# A helical minibinder on the sheet of a DUF503 protein

An arginine ends the chain of the target, a DUF503 domain-containing protein from a Clostridiales bacterium, placing a long, charged side chain beside a largely nonpolar patch of β-sheet. The starting minibinder covered both with its three helices.

Target sequence: MMHLLVVTASLRAPWCTSLKDKRSVVKPLVQKIRQQFNVSANESGHQDSHTMMEITIAGLSFDTASGDSLNEALYGFIQRNTQAEIIAWDAEYR

Starting binder: MSEAIKEMADEMEEFLSELTDEELELLEEVIEKKIESYIKKGKIKDEKYKILLMLLQKLKEHMKNQ

Helix 1 of the binder lay against the target's N-terminal residues and that arginine, Arg94. Helix 2 crossed the sheet over target Ser40, Ala58 and Leu60, and helix 3 reached target Met2 and Phe62. Every structure and binding outcome here came from computation, not experiment. Each mutant was made from, and compared with, the best design so far, called the reference.

## Phe15 and the face of helix 2

The first mutant had valine in place of Phe15 and leucine in place of Glu29, and predicted binding was greatly reduced. The Phe15 ring, on helix 1, had rested among target Met2, His3, Leu4, Leu60 and Arg94, while Glu29 on helix 2 had hydrogen-bonded to target Ser40. The mutant could not be placed reliably on the target, and the effects of the swaps could not be separated.

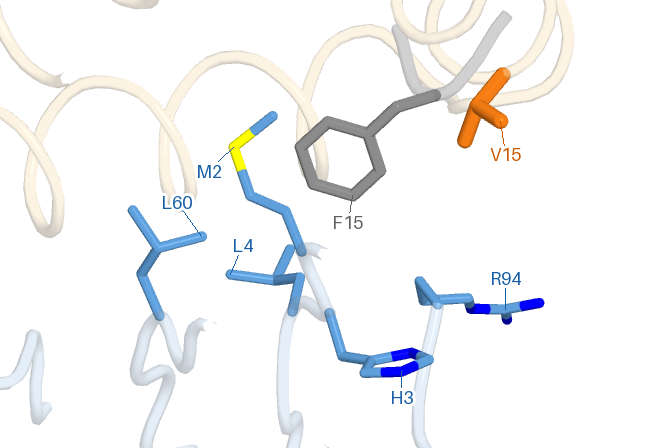
Valine (orange) in place of Phe15 (gray), laid onto the reference pose, with target Met2, His3, Leu4, Leu60 and Arg94 in blue. The close-ups each come from a single predicted structure, whose polar contacts are dashed; the text counts only contacts that most of the models share.

Leucine in place of Phe15, on its own, also sharply reduced predicted binding. No dependable complex emerged. Since leucine is still hydrophobic, the ring's size and flat shape probably mattered for spanning the gap between the target's N-terminus and its Leu60.

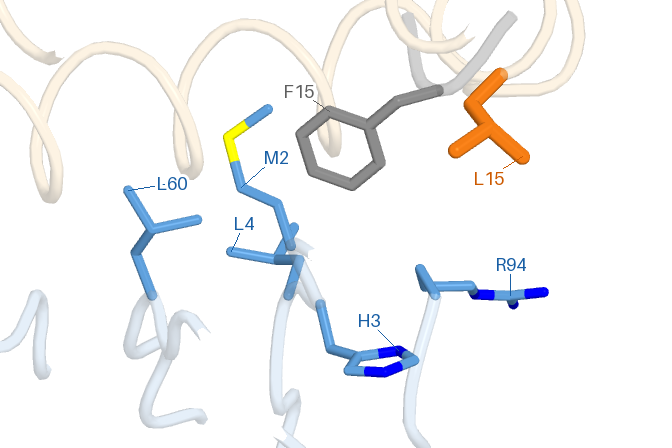
Leucine in place of Phe15, overlaid on the reference pose among target Met2, His3, Leu4, Leu60 and Arg94.

Isoleucine in place of both Glu23 and Lys33, with methionine in place of Leu27, was expected to reduce affinity severely. Along helix 2, Glu23 had formed a salt bridge with target Arg94, Leu27 had touched target Leu60, and Lys33 had leaned on target Val39. Isoleucine cannot keep that salt bridge, but without a trustworthy pose this remained only one possible cause.

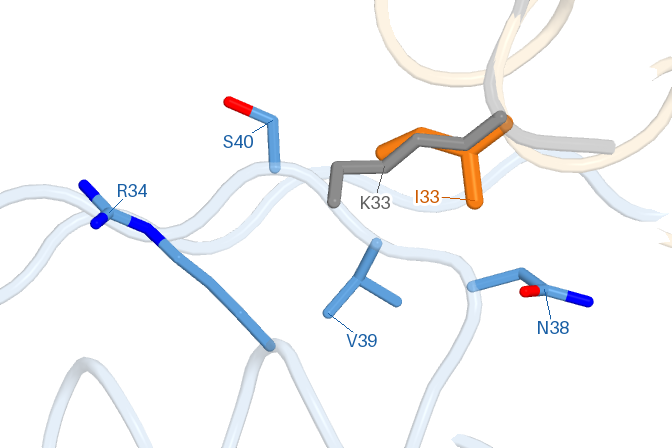
Isoleucine in place of Lys33, set on the reference pose beside target Arg34, Asn38, Val39 and Ser40.

With tyrosine in place of Glu23, leucine in place of Lys33 and alanine in place of Leu55, predicted binding fell steeply. The binder's position became uncertain. The charge facing target Arg94 was gone, and alanine was probably too short to reach target Met2 from helix 3 as Leu55 had.

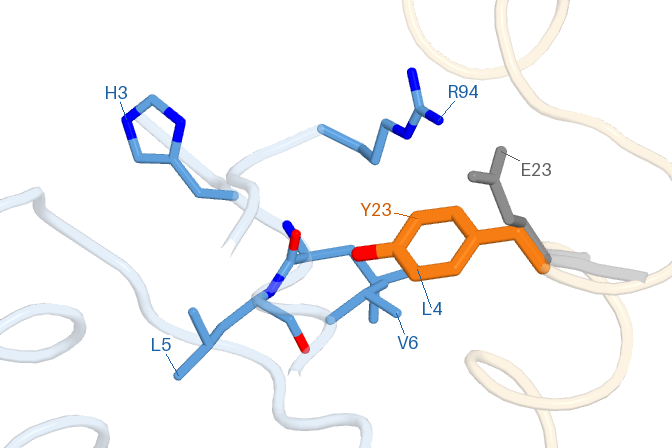
Tyrosine in place of Glu23, superposed on the reference pose near target Leu4, Val6 and Arg94.

Tryptophan in place of Leu27 greatly reduced predicted binding. The leucine had sat against target Leu60, and its replacement gave no reliable arrangement. I suspect the indole was too bulky for the space between helix 2 and the sheet.

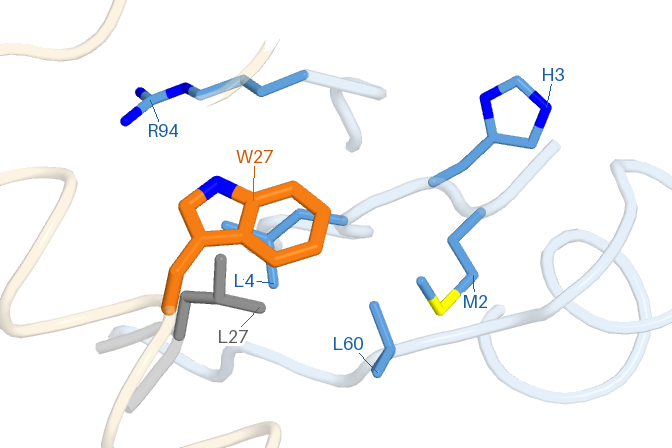
Tryptophan in place of Leu27, with target Met2, His3, Leu4, Leu60 and Arg94.

## The rim at target Met2, Asn38 and Phe62

The next mutant carried tyrosine in place of both Glu23 and Lys48, and leucine in place of Ile31; its predicted binding was much reduced. Lys48 on helix 3 had lain against target Phe62, whereas Ile31 had only grazed target Leu60. No convincing pose showed what the new residues did, though losing the salt bridge to target Arg94 was again a plausible cost.

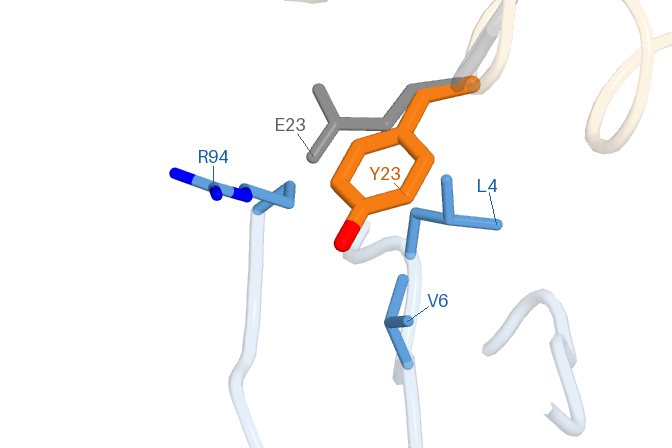
Tyrosine in place of Glu23, laid onto the reference pose by target Leu4, Val6 and Arg94.

Leucine in place of Phe15, now with tyrosine in place of Ser37, was expected to reduce affinity. Leu15 kept only target Met2 among the ring's former partners, and binder Leu27 lost contact with target Leu60. Tyr37, on helix 2, settled against target Asn38, which the serine had hardly reached. The loss was milder than with Leu15 alone, suggesting that the tyrosine partly compensated.

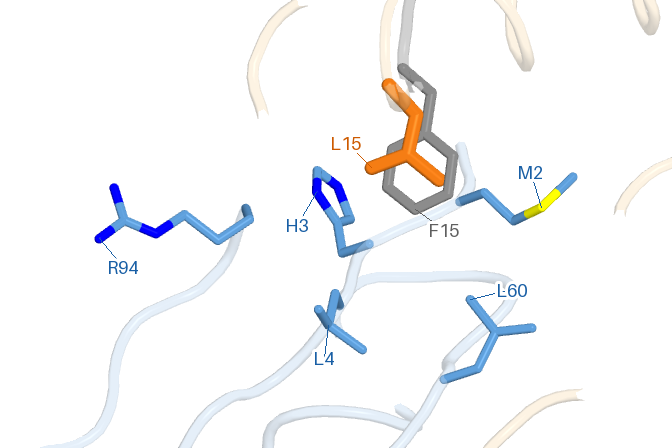
Leucine in place of Phe15, shown with target Met2, His3, Leu4, Leu60 and Arg94.

Methionine in place of Leu26, aspartate in place of Lys33 and lysine in place of Leu55 together brought a large drop in predicted binding. The original side chains had met target Ala58, Val39 and Met2, respectively. A charge beside the target's nonpolar Met2 may have been costly, as may a short acid at binder position 33, but the complex was too uncertain to tell.

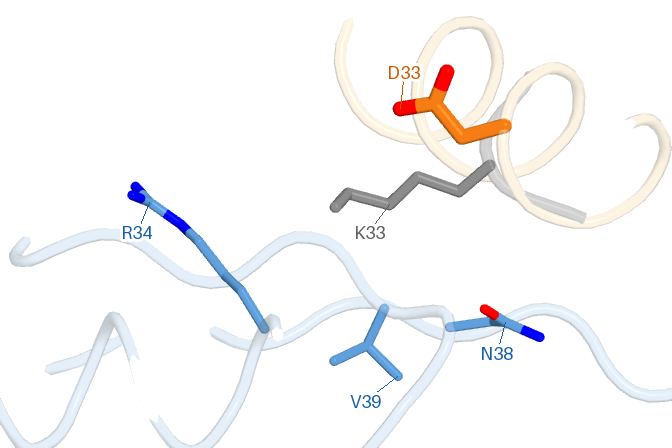
Aspartate in place of Lys33, overlaid on the reference pose near target Arg34, Asn38 and Val39.

Lysine in place of Phe15 was expected to reduce affinity greatly. This mutant had no well-defined binding mode. The swap probably both removed the ring's packing and brought a positive charge into a mostly nonpolar patch beside target Arg94.

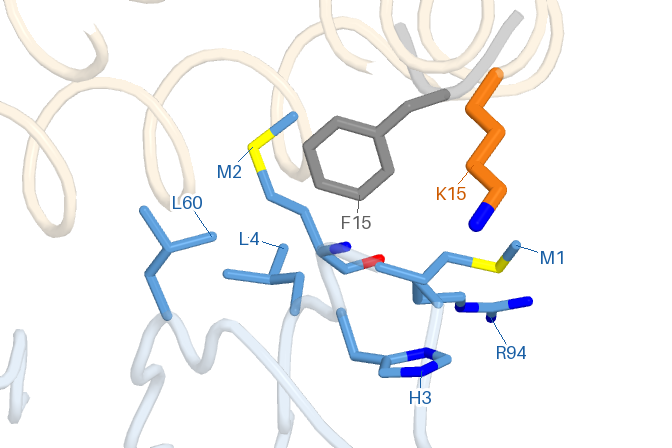
Lysine in place of Phe15, set on the reference pose among target Met1, Met2, His3, Leu4, Leu60 and Arg94.

For lysine in place of Glu29 with serine in place of Lys48, predicted binding was far weaker. The swaps removed the carboxylate that had bonded to target Ser40 and the long side chain that had reached target Phe62. With no credible pose, either could have been responsible.

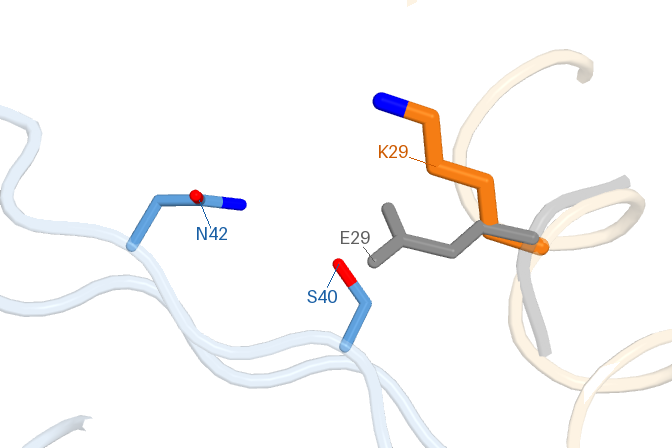
Lysine in place of Glu29, superposed on the reference pose beside target Ser40 and Asn42.

Serine in place of Glu29, phenylalanine in place of Ile31 and aspartate in place of Lys33 strongly reduced predicted binding. The binder could not be positioned with confidence. Shorter side chains may have fallen short of target Ser40 and Val39, or the new ring may have crowded the space near target Leu60.

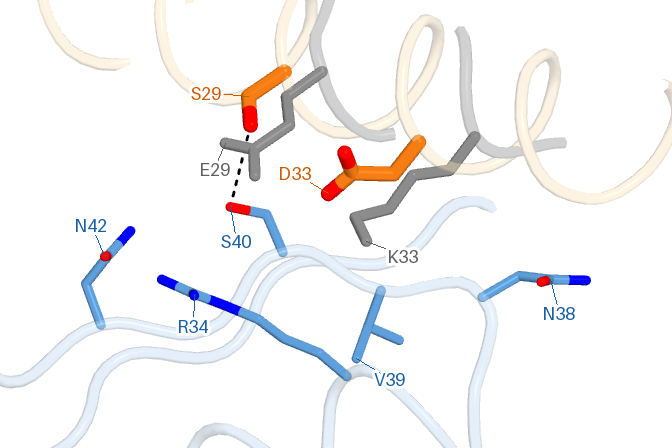
Aspartate in place of Lys33 and serine in place of Glu29, with target Arg34, Asn38, Val39, Ser40 and Asn42.

Tyrosine in place of Leu55 reduced predicted binding, though less drastically. Leu55 had nestled against target Met2, where a larger, more polar ring presumably fitted less well, although no firm pose confirmed this. The starting design remained the reference.

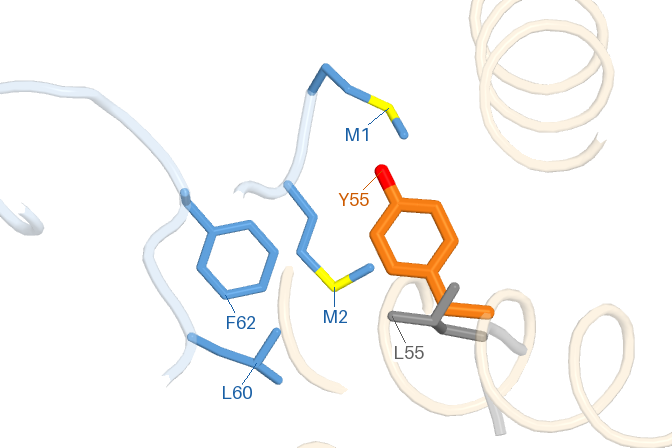
Tyrosine in place of Leu55, near target Met1, Met2, Leu60 and Phe62.

## From target Arg94 across to Leu60

Glycine in place of Glu18 with glutamine in place of Asp21 improved predicted binding. Neither acid had made steady contact with the target, and Gln21 at the start of helix 2 made none either. Gly18, at the end of helix 1, formed a backbone hydrogen bond to target Arg94. Glycine's flexibility may have allowed that bond, but neither swap was tested alone. Both were carried forward in the new reference.

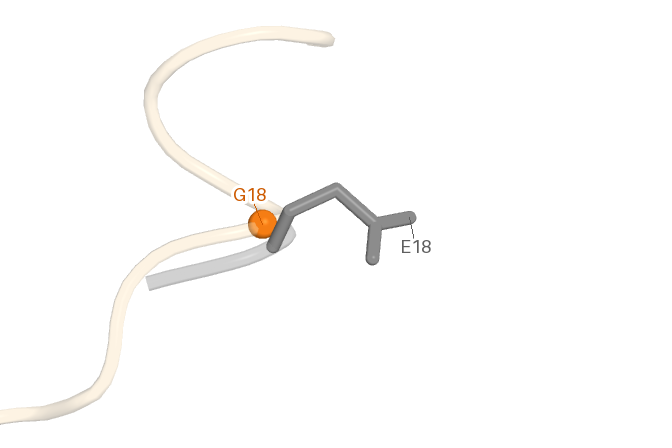
Glycine in place of Glu18, with no target residue near enough to be drawn.

Methionine in place of Lys34 was expected to enhance affinity greatly, and this mutant became the reference. On helix 2, the lysine had lain against target Asn38 and Leu60, and methionine kept the same partners. The likely gain was a similarly long, flexible side chain that covered the target's leucine without burying a charge. Binder Glu29 lost its hydrogen bond to target Ser40, which suggested that the bond was dispensable.

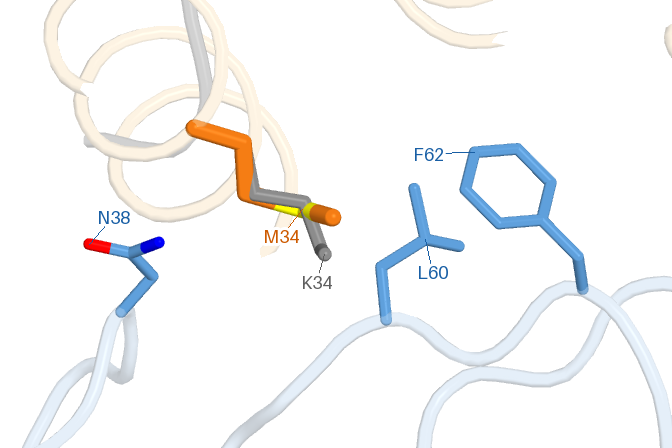
Methionine in place of Lys34, with target Asn38, Leu60 and Phe62.

With arginine in place of Glu23, tyrosine in place of Met34 and tryptophan in place of Leu52, predicted binding was greatly reduced. Arg23 touched target Leu4, Val6 and Arg94, but the salt bridge had become a close pair of positive charges. Binder Gly18 lost its bond to that arginine, and Phe15 came away from target Leu4 and Leu60.

Tyr34 kept the methionine's partners, Trp52 reached target Leu60 as well as Phe62, binder Met8 met target Met2, and Glu29 regained its bond to target Ser40. Repulsion at target Arg94 seemed the likeliest reason these gains fell short, although that swap was not isolated.

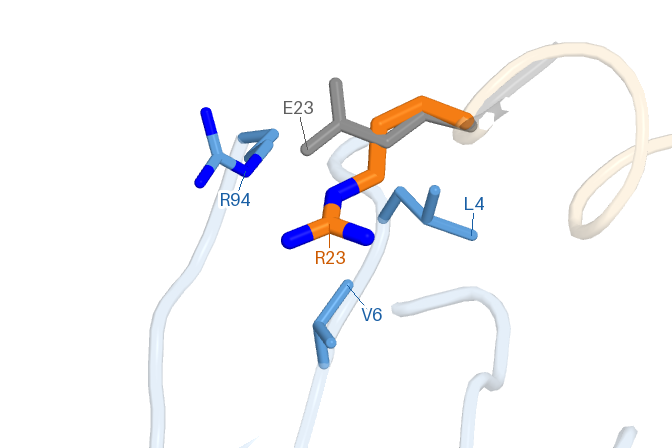
Arginine in place of Glu23, beside target Leu4, Val6 and Arg94.

## The strands around target Ser40 and Gly59

Valine in place of Glu29 left predicted binding essentially unchanged. Valine rested on target Ser40 as the glutamate had, and binder Lys33 gained a hydrogen bond to the backbone of target Arg34. The acid was apparently unnecessary in this background, but the swap was not kept.

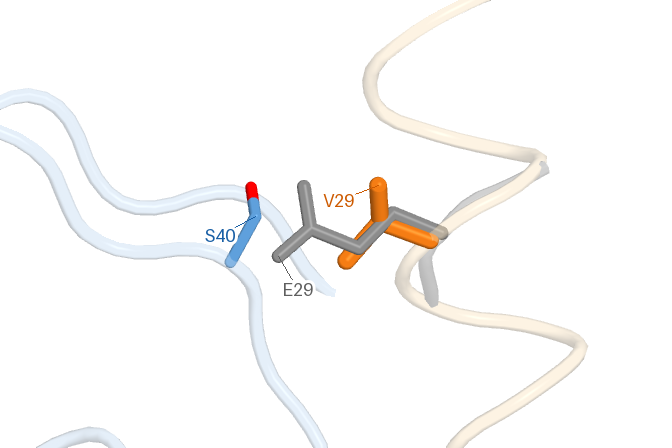
Valine in place of Glu29, next to target Ser40.

Methionine in place of Leu26, isoleucine in place of Glu29 and serine in place of Val30 improved predicted binding. Met26 extended from target Ala58 to Ser40, which Ile29 also touched. Val30 had covered target Val39, Ser40 and Ala58 through Leu60; Ser30 stayed against target Gly59 and hydrogen-bonded to the backbone of target Asn38 and Leu60. Binder Lys33 gained a bond to the backbone of target Arg34, and binder Met34 reached target Phe62.

A small hydroxyl-bearing residue may have satisfied exposed backbone groups while letting helix 2 settle closer, but the credit belonged to the three swaps jointly, and all were kept.

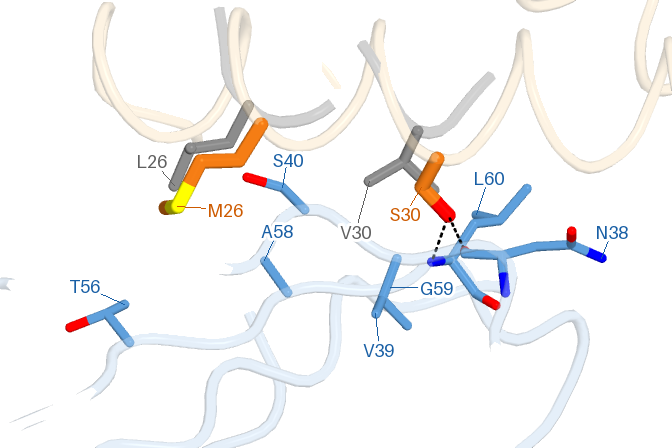
Serine in place of Val30 and methionine in place of Leu26, with target Asn38, Ser40, Ala58, Gly59 and Leu60.

## The interface as a whole

That last mutant was the best design, with predicted binding greatly improved over the start. It carried Gly18, Gln21, Met26, Ile29, Ser30 and Met34.

Final binder: MSEAIKEMADEMEEFLSGLTQEELEMLEISIEKMIESYIKKGKIKDEKYKILLMLLQKLKEHMKNQ

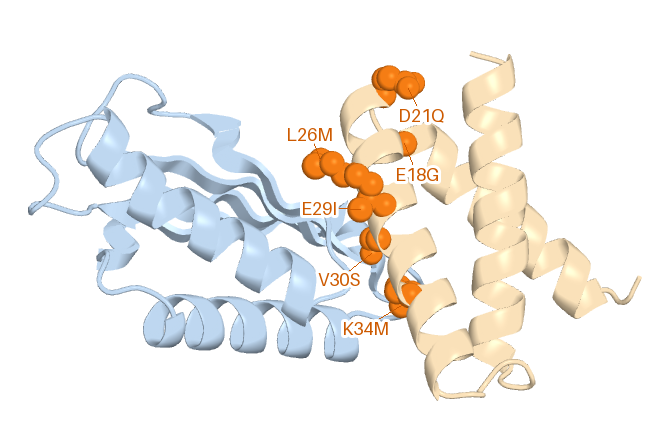
The whole final complex, with the target pale blue, the binder pale orange and the side chains that differ from the start as orange spheres.

The predictions favored nonpolar cover for target Met2, Leu4, Leu60 and Phe62. Single swaps supported phenylalanine at binder position 15, leucines at 27 and 55, and methionine at 34, while Lys48, Ile51 and Leu52 lined target Phe62. Combined swaps pointed, less decisively, to glutamate at 23 and glycine at 18 facing target Arg94, and to serine at 30 bonding to the target backbone, with nonpolar residues beside it at 26 and the more tolerant 29.

The predictions disfavored a smaller or charged residue at binder position 15, bulky aromatics at 27 or 55, lysine at 34 and, probably, a positive charge at 23 opposite the target's terminal arginine.